Side-chain changes in a minibinder for the PH domain of Rho guanine nucleotide exchange factor 28

The target is the PH domain of rat Rho guanine nucleotide exchange factor 28: ALLHDGLVYWKTATGRFKDILALLLTDVLLFLQEKDQKYIFAAVDQKPSVISLQKLIAREVANEERGMFLISASSAGPEMYEIHTSSKEERNNWMRRIQQAVE

The starting binder is a 92-residue minibinder: SEERYRRILARVMEILLRYMKSFGVKATEEEREELVNMIANSDSEEEIRRAIDKAVEIFKRKYGDRSEEGIREFEEIAEEVYEYAVDILRER

A model of the two together, with the target as the first chain:
């Protein structure tokens, strides 16, 4: 089931931001990009765009009130994502919803 | 495999060092190599703890007294990273 969704900004390894539609489902967090008026799985930094909520860590980015770090587990090892939102309130809402869904 | 286990632990430390950088603290190349080797060669919870504690020590030394909240925040992240690394050890 879809628990939450919204536009977020995935900060790339070079420091640039990609517009991402994030979908929080019961057991995964999904990142999509718009291409040709369709949504496709995000292709950023060669990292998975389907993120298991199992053992997912969500933490604030220091000194960036609109930023959060996500650390995921995978069979190939952990991945780290830096995700920003349009406001501190939205960042806090995302972190709360993710933490509730991980539980 | 042992190679996969060690590679995953190395990546765990790299992630912790990326968190450290977000606080404005950058480990030197030598510090990074030491920390990554230390955790990748760990075969016990105590060894993993030692590696994580060393990273926290380096953070505190360089971060100084900028913010007590910043220190507590990094310590909390380090503890979560420690617990994840221990899960990797236990599922080895």
């Amino acid at each position: 089931a879809l628990l939450h969704d919204g536009l977020v900004y995935w900060k790339t390894a070079t420091g640039r931001f990609k517009d991402i539609l994030a979908l929080l489902l019961t057991d995964v967090l999904l990142f999509l990009q718009e291409k040709d008026q369709k949504y496709i799985f995000a292709a950023v930094d060669q990292k998975p765009s389907v993120i298991s909520l199992q053992k997912l860590i969500a933490r604030e980015v220091a000194n960036e009130e609109r930023g959060m770090f996500l650390i995921s587990a995978s069979s190939a090892g952990p991945e780290m994502y830096e995700i920003h939102t349009s406001s501190k309130e939205e960042r806090n809402n995302w972190m709360r919803r993710i933490q509730q869904a991980v539980e | 495999s042992e190679e996969r286990y060690r590679r995953i632990l190395a990546r765990v430390m790299e992630i912790l060092l990326r968190y450290m950088k977000s606080f404005g603290v950058k480990a030197t190349e030598e510090e990074r190599e030491e920390l990554v080797n230390m955790i990748a060669n760990s075969d016990s919870e105590e060894e993993i703890r030692r590696a994580i504690d060393k990273a926290v020590e380096i953070f505190k030394r360089k971060y100084g007294d900028r913010s007590e909240e910043g220190i507590r925040e990094f310590e909390e992240i380090a503890e979560e990273v420690y617990e994840y690394a221990v899960d990797i050890l236990r599922e080895r």

The site combines strands and loops. The target's strands present hydrophobic I57, F69, I71 and M80 alongside charged K11, R59, E60, E79 and E82. Its loops contribute K55, V61, A62 and the stretch from A73 to P78. The binder meets this surface with R4, I8, R11, I15, R18, Y19, S22 and F23 on helix 1, and with E76, I77, E80 and Y84 on helix 4.

None of these binders has been made or assayed, so every structure and every effect on binding is a prediction. Each design makes one change to the working design, meaning the best so far, and is compared with it.

1. What does I77R, on binder helix 4, do to the starting design? It comes out far behind in the prediction. The isoleucine rests against target R59, whereas the arginine variant cannot be placed on the target with confidence. Repulsion between the two positive side chains is a plausible cause, though there are no reliable new contacts to confirm it. The binder keeps I77.

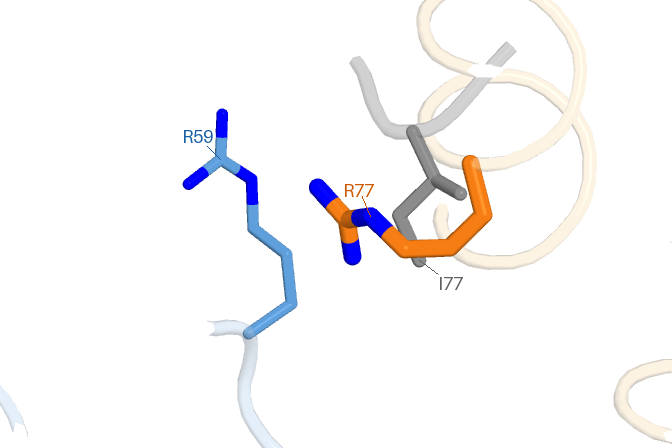
I77R beside target R59, with the old side chain in gray, the new one in orange and the target in blue. Each close-up shows one of several predicted models, with close polar atoms joined by dashes; the text goes by what most predictions agree on, which may be fewer bonds.

2. How does I8N, early in helix 1, fare? This change is computed to be strongly favorable. Isoleucine lies against target G77, while asparagine lies against P78. Binder Y84 also shifts, leaving target P78 for K55, I71 and S72. A polar group may suit this loop, with its available backbone groups, better than plain hydrocarbon does. I8N enters the working design.

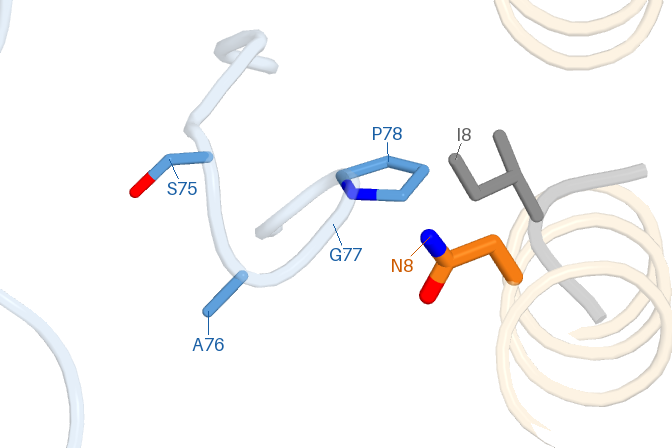
I8N with target loop residues S75, A76, G77 and P78.

3. What happens with N8L at the same position? It is expected to hurt. Where asparagine sits against target P78, leucine only grazes A76, G77 and P78. Binder Y84 regains target P78 and loses K55, partly undoing its earlier shift. The result again suggests that a wholly nonpolar side chain is a poor match for this loop, and binder N8 stays.

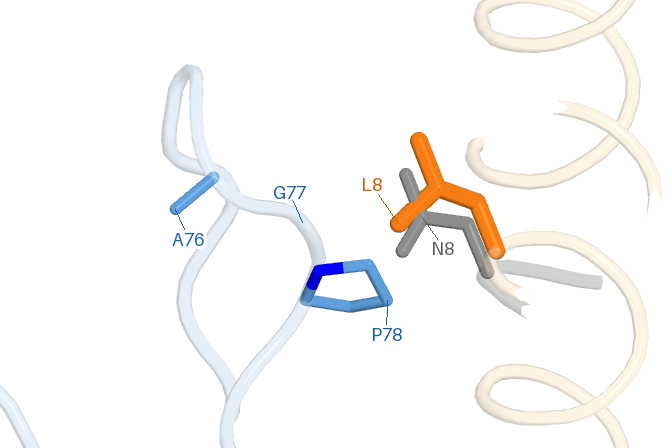
N8L next to target A76, G77 and P78.

4. Does R11Y, one turn along helix 1, help or hurt? The prediction puts it far behind. Arginine hydrogen-bonds to the backbone of target A76 and P78, leans on P78 and forms a salt bridge with E79. Tyrosine touches P78 and E79 without those polar links. The lost links need not be the cause, since a broad, rigid ring may simply fit badly where a flexible chain lies. The change is dropped.

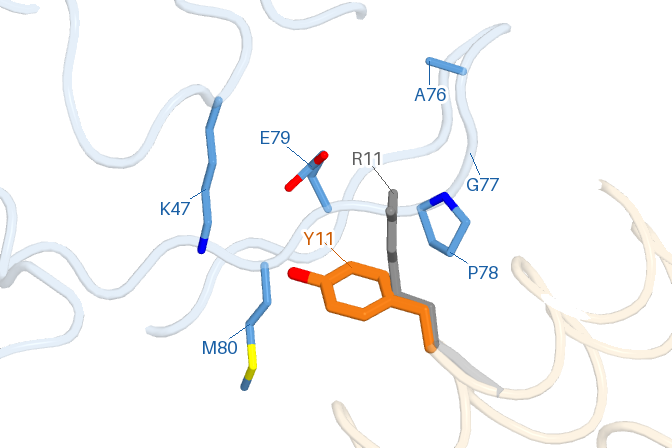
R11Y with target K47 and the stretch from A76 to M80.

5. What is the effect of S22W, farther down helix 1? It is computed to be highly unfavorable. The small serine sits against target F69, and with tryptophan there is no dependable model of the complex. The likeliest reading is that the large indole ring has too little room, although the uncertain structure cannot show this. The binder retains S22.

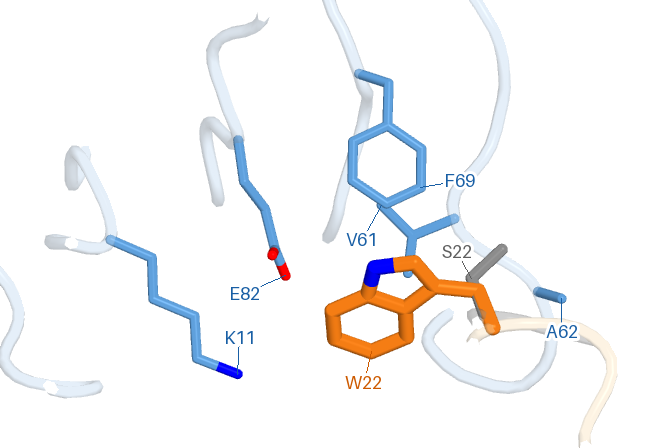
S22W among target K11, V61, A62, F69 and E82.

6. Where does Y84M, on helix 4, leave the design? It comes out ahead in the prediction. Tyrosine hydrogen-bonds to the backbone of target K55 and I71 and lies against both, as well as I57, S72 and A73. Methionine touches just I71 and P78. Contacts alone do not explain the gain, though a flexible nonpolar chain may settle more easily between those two residues. The working design now carries I8N and Y84M.

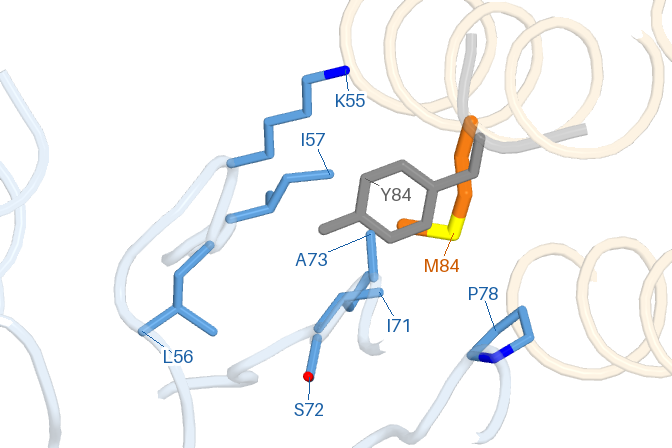
Y84M with target K55, I57, I71, S72, A73 and P78.

7. How does Y19D, on helix 1, compare? It is expected to hurt badly. The tyrosine spans target R59, F69, I71 and M80, in the middle of the site, while the aspartate variant has no trustworthy bound arrangement. Although aspartate could in principle pair with R59, it probably leaves the hydrophobic patch poorly covered and brings a charge that is costly to bury. Binder Y19 remains.

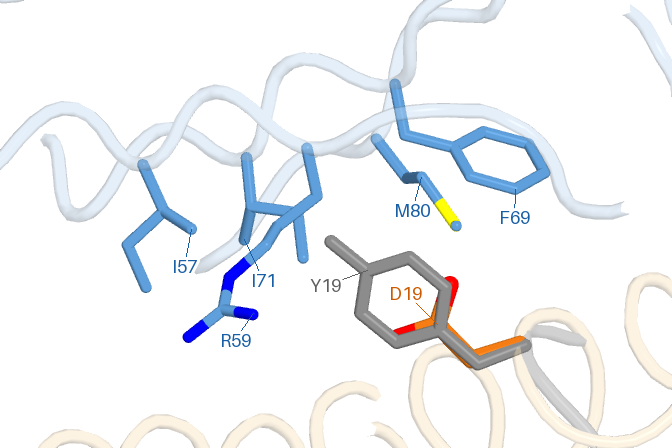
Y19D laid onto the working design's pose, with target I57, R59, F69, I71 and M80.

8. What follows from S22F on helix 1? The design falls far behind in the prediction. Phenylalanine keeps serine's contact with target F69 and adds V61, and binder I15 reaches target E79. However, binder R18 loses its salt bridge to target E82, and binder Y19 and F23 leave target I71 and A62, respectively. The ring seems to push its neighbors off their partners, and it is not kept.

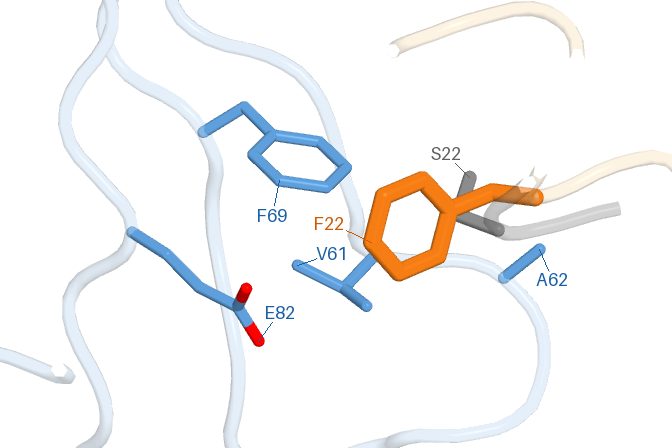
S22F near target V61, A62, F69 and E82.

9. What does E80D, which shortens an acidic side chain on helix 4, do? It is computed to be about neutral. Like glutamate, aspartate touches target I57 and forms a salt bridge with R59. The carboxylate apparently reaches its partner with one methylene group fewer. The working design keeps E80.

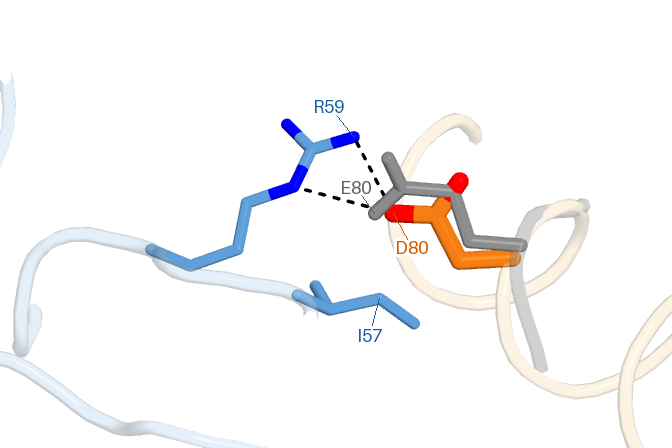
E80D alongside target I57 and R59.

10. How does R11K, an exchange of basic residues on helix 1, turn out? The two designs are roughly level in the prediction. Lysine preserves the contact with target P78 and the salt bridge with E79, but lacks arginine's hydrogen bond to the P78 backbone. That bond therefore appears to contribute little. Binder R11 stays in place.

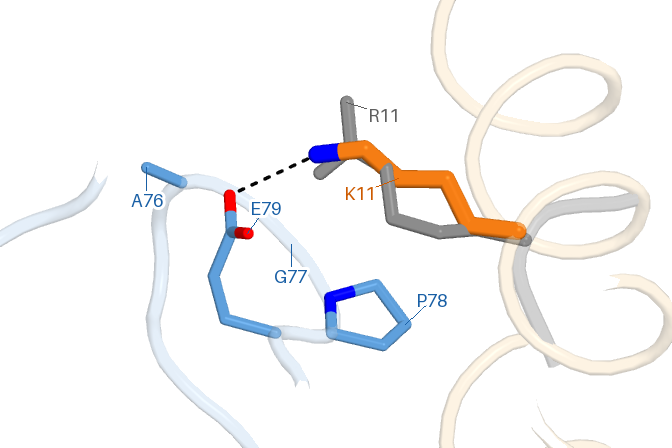
The binder's R11K change with target A76, G77, P78 and E79.

11. What comes of I77D, which adds a negative charge to helix 4? It is computed to be very unfavorable. Aspartate replaces isoleucine's packing against target R59 with a salt bridge, and binder M84 gains target I57. Meanwhile, target P78 loses its backbone hydrogen bond from binder R11 and its contact with binder I15. With both charges faring poorly here, the position seems to need a nonpolar side chain, and an ion pair may not repay the cost of shedding water. The change is set aside.

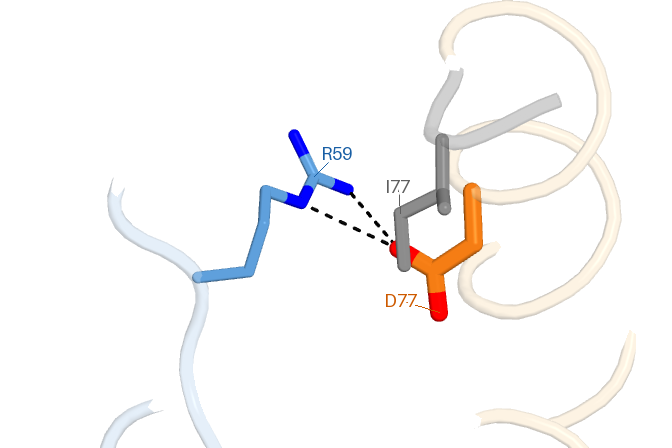
I77D facing target R59.

12. Does S22M, which puts a flexible side chain on helix 1, help or hurt? It is expected to hurt a great deal. Methionine reaches target V61 and A62 in addition to serine's partner, F69. As with phenylalanine, though, binder Y19 loses target I71 and binder F23 loses target A62. All three larger replacements point to a shortage of space, so serine stays.

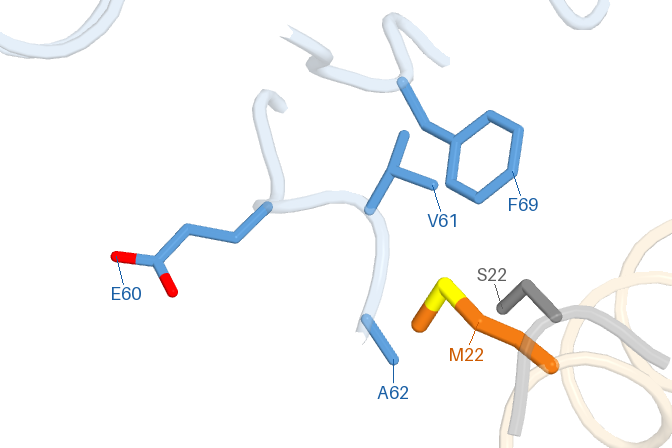
S22M with target E60, V61, A62 and F69.

13. What about I77L, a swap of isomers on helix 4? The prediction places it ahead. Isoleucine lies against target R59, whereas leucine reaches hydrophobic I71. Binder Y19 gives up target I71 and M80, binder R11 loses its bond to the target P78 backbone, and binder I15 gains target E79. Branching one carbon farther from the helix may give a better nonpolar fit. I77L joins I8N and Y84M in the working design.

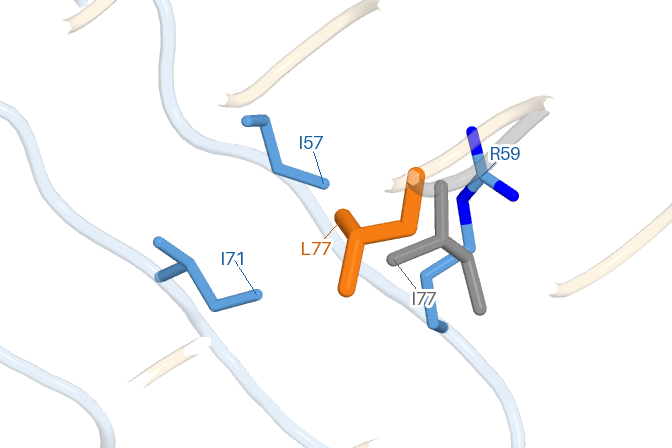
I77L with target I57, R59 and I71.

14. How does R11M, which removes a charge from helix 1, fare? It is expected to make little difference. Methionine still rests on target P78 but has neither arginine's salt bridge with E79 nor its hydrogen bond to the A76 backbone. Taken with the lysine and tyrosine designs, this suggests that a slender, flexible chain against the proline matters more than charge. The binder keeps R11.

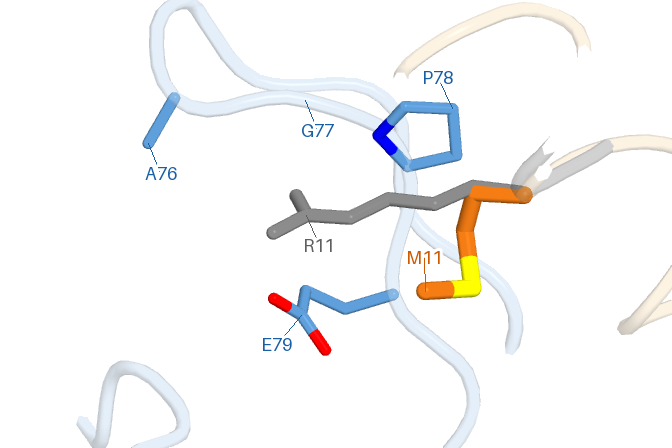
R11M beside target A76, G77, P78 and E79.

15. What is the result of I15W, in the middle of helix 1? It comes out far behind in the prediction. Isoleucine nestles among target I71, P78, E79 and M80, while tryptophan contacts only I71 and M80. Binder R11 loses its bond to target A76 and binder Y19 leaves target R59, although binder S22 gains a backbone hydrogen bond with target N63. The bulky ring probably shifts how the helix sits, and binder I15 is retained.

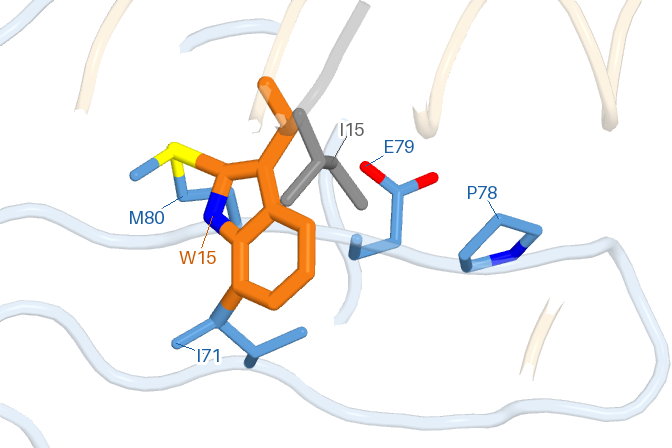
I15W among target I71, P78, E79 and M80.

16. Where does N8Y, on helix 1, rank? It is computed to be about even with the working design. Asparagine touches target P78, whereas tyrosine lies along A76, G77 and P78 and hydrogen-bonds to the backbone of S75 and A76. The extra contacts bring no clear gain. Both residues have a polar group that isoleucine and leucine lack, which may be what this position favors. Binder N8 remains.

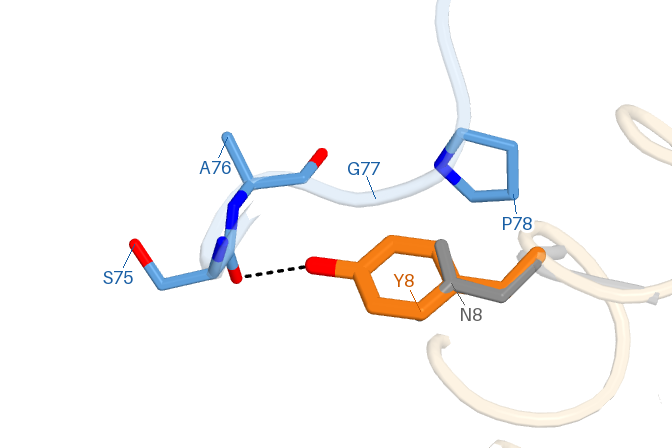
N8Y along the target loop from S75 to P78.

17. What does R18V do on helix 1? It is computed to be unfavorable. Arginine lies across target F69 and M80 and pairs with E82, despite being near the positive charge of target K11. Valine avoids that repulsion but keeps only M80. Binder R11 also loses its bond to target A76, and binder Y19 loses target R59. Arginine's reach and salt bridge appear to outweigh the nearby like charge, so it stays.

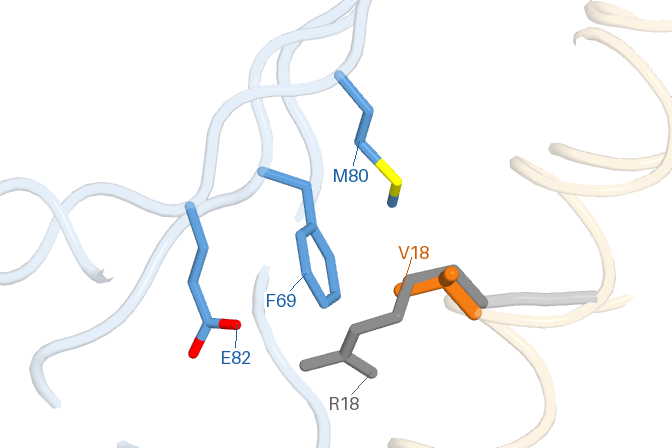
R18V with target F69, M80 and E82.

18. What effect does K21E, a charge reversal on helix 1, have? The prediction is essentially unchanged. Neither lysine nor glutamate makes a lasting contact with the target, which probably explains the tolerance. Elsewhere, binder S22 gains a backbone hydrogen bond with target N63, and binder E76 loses its salt bridge with target R59. The change is not carried forward.

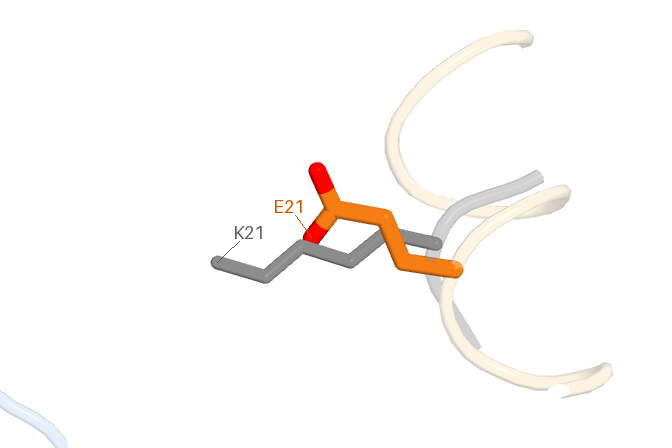
K21E on the binder, with no target residue close enough to be drawn.

The best design overall combines I8N, I77L and Y84M. It comes out far ahead of the start in the prediction, and its interface is modelled with confidence.

Its sequence is: SEERYRRNLARVMEILLRYMKSFGVKATEEEREELVNMIANSDSEEEIRRAIDKAVEIFKRKYGDRSEEGIREFEELAEEVYEMAVDILRER

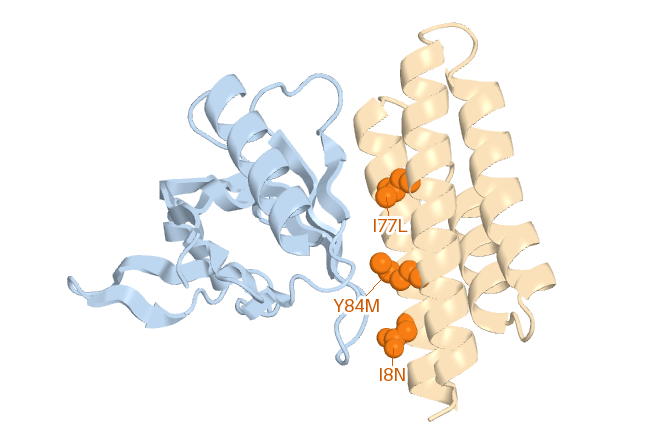
The whole final complex, with the target in pale blue, the binder in pale orange and the side chains changed by I8N, I77L and Y84M as orange spheres.

For this target, the predictions favor a binder that covers the hydrophobic patch of target F69, I71, P78 and M80 with well-fitted side chains. On binder helix 1, that means a medium-sized aliphatic residue such as I15, an aromatic one such as Y19, and a small one such as S22. On helix 4, leucine is preferred at 77 and methionine at 84, both reaching target I71.

Around that core, the predictions favor a side chain with a polar group at binder position 8, either asparagine or tyrosine, and a long, flexible one at 11, where arginine, lysine and methionine do about equally well. Arginine is preferred to valine at binder position 18, where it reaches target F69 and E82. Either acidic residue at binder position 80 can pair with target R59, and binder position 21 accepts either charge.

The predictions disfavor a charge of either sign at binder position 77, aspartate at 19, large side chains at 22, bulky rings at 11 or 15, and purely aliphatic residues at 8. An added contact or salt bridge is not enough to improve predicted binding, particularly when neighboring residues lose their own partners in the process.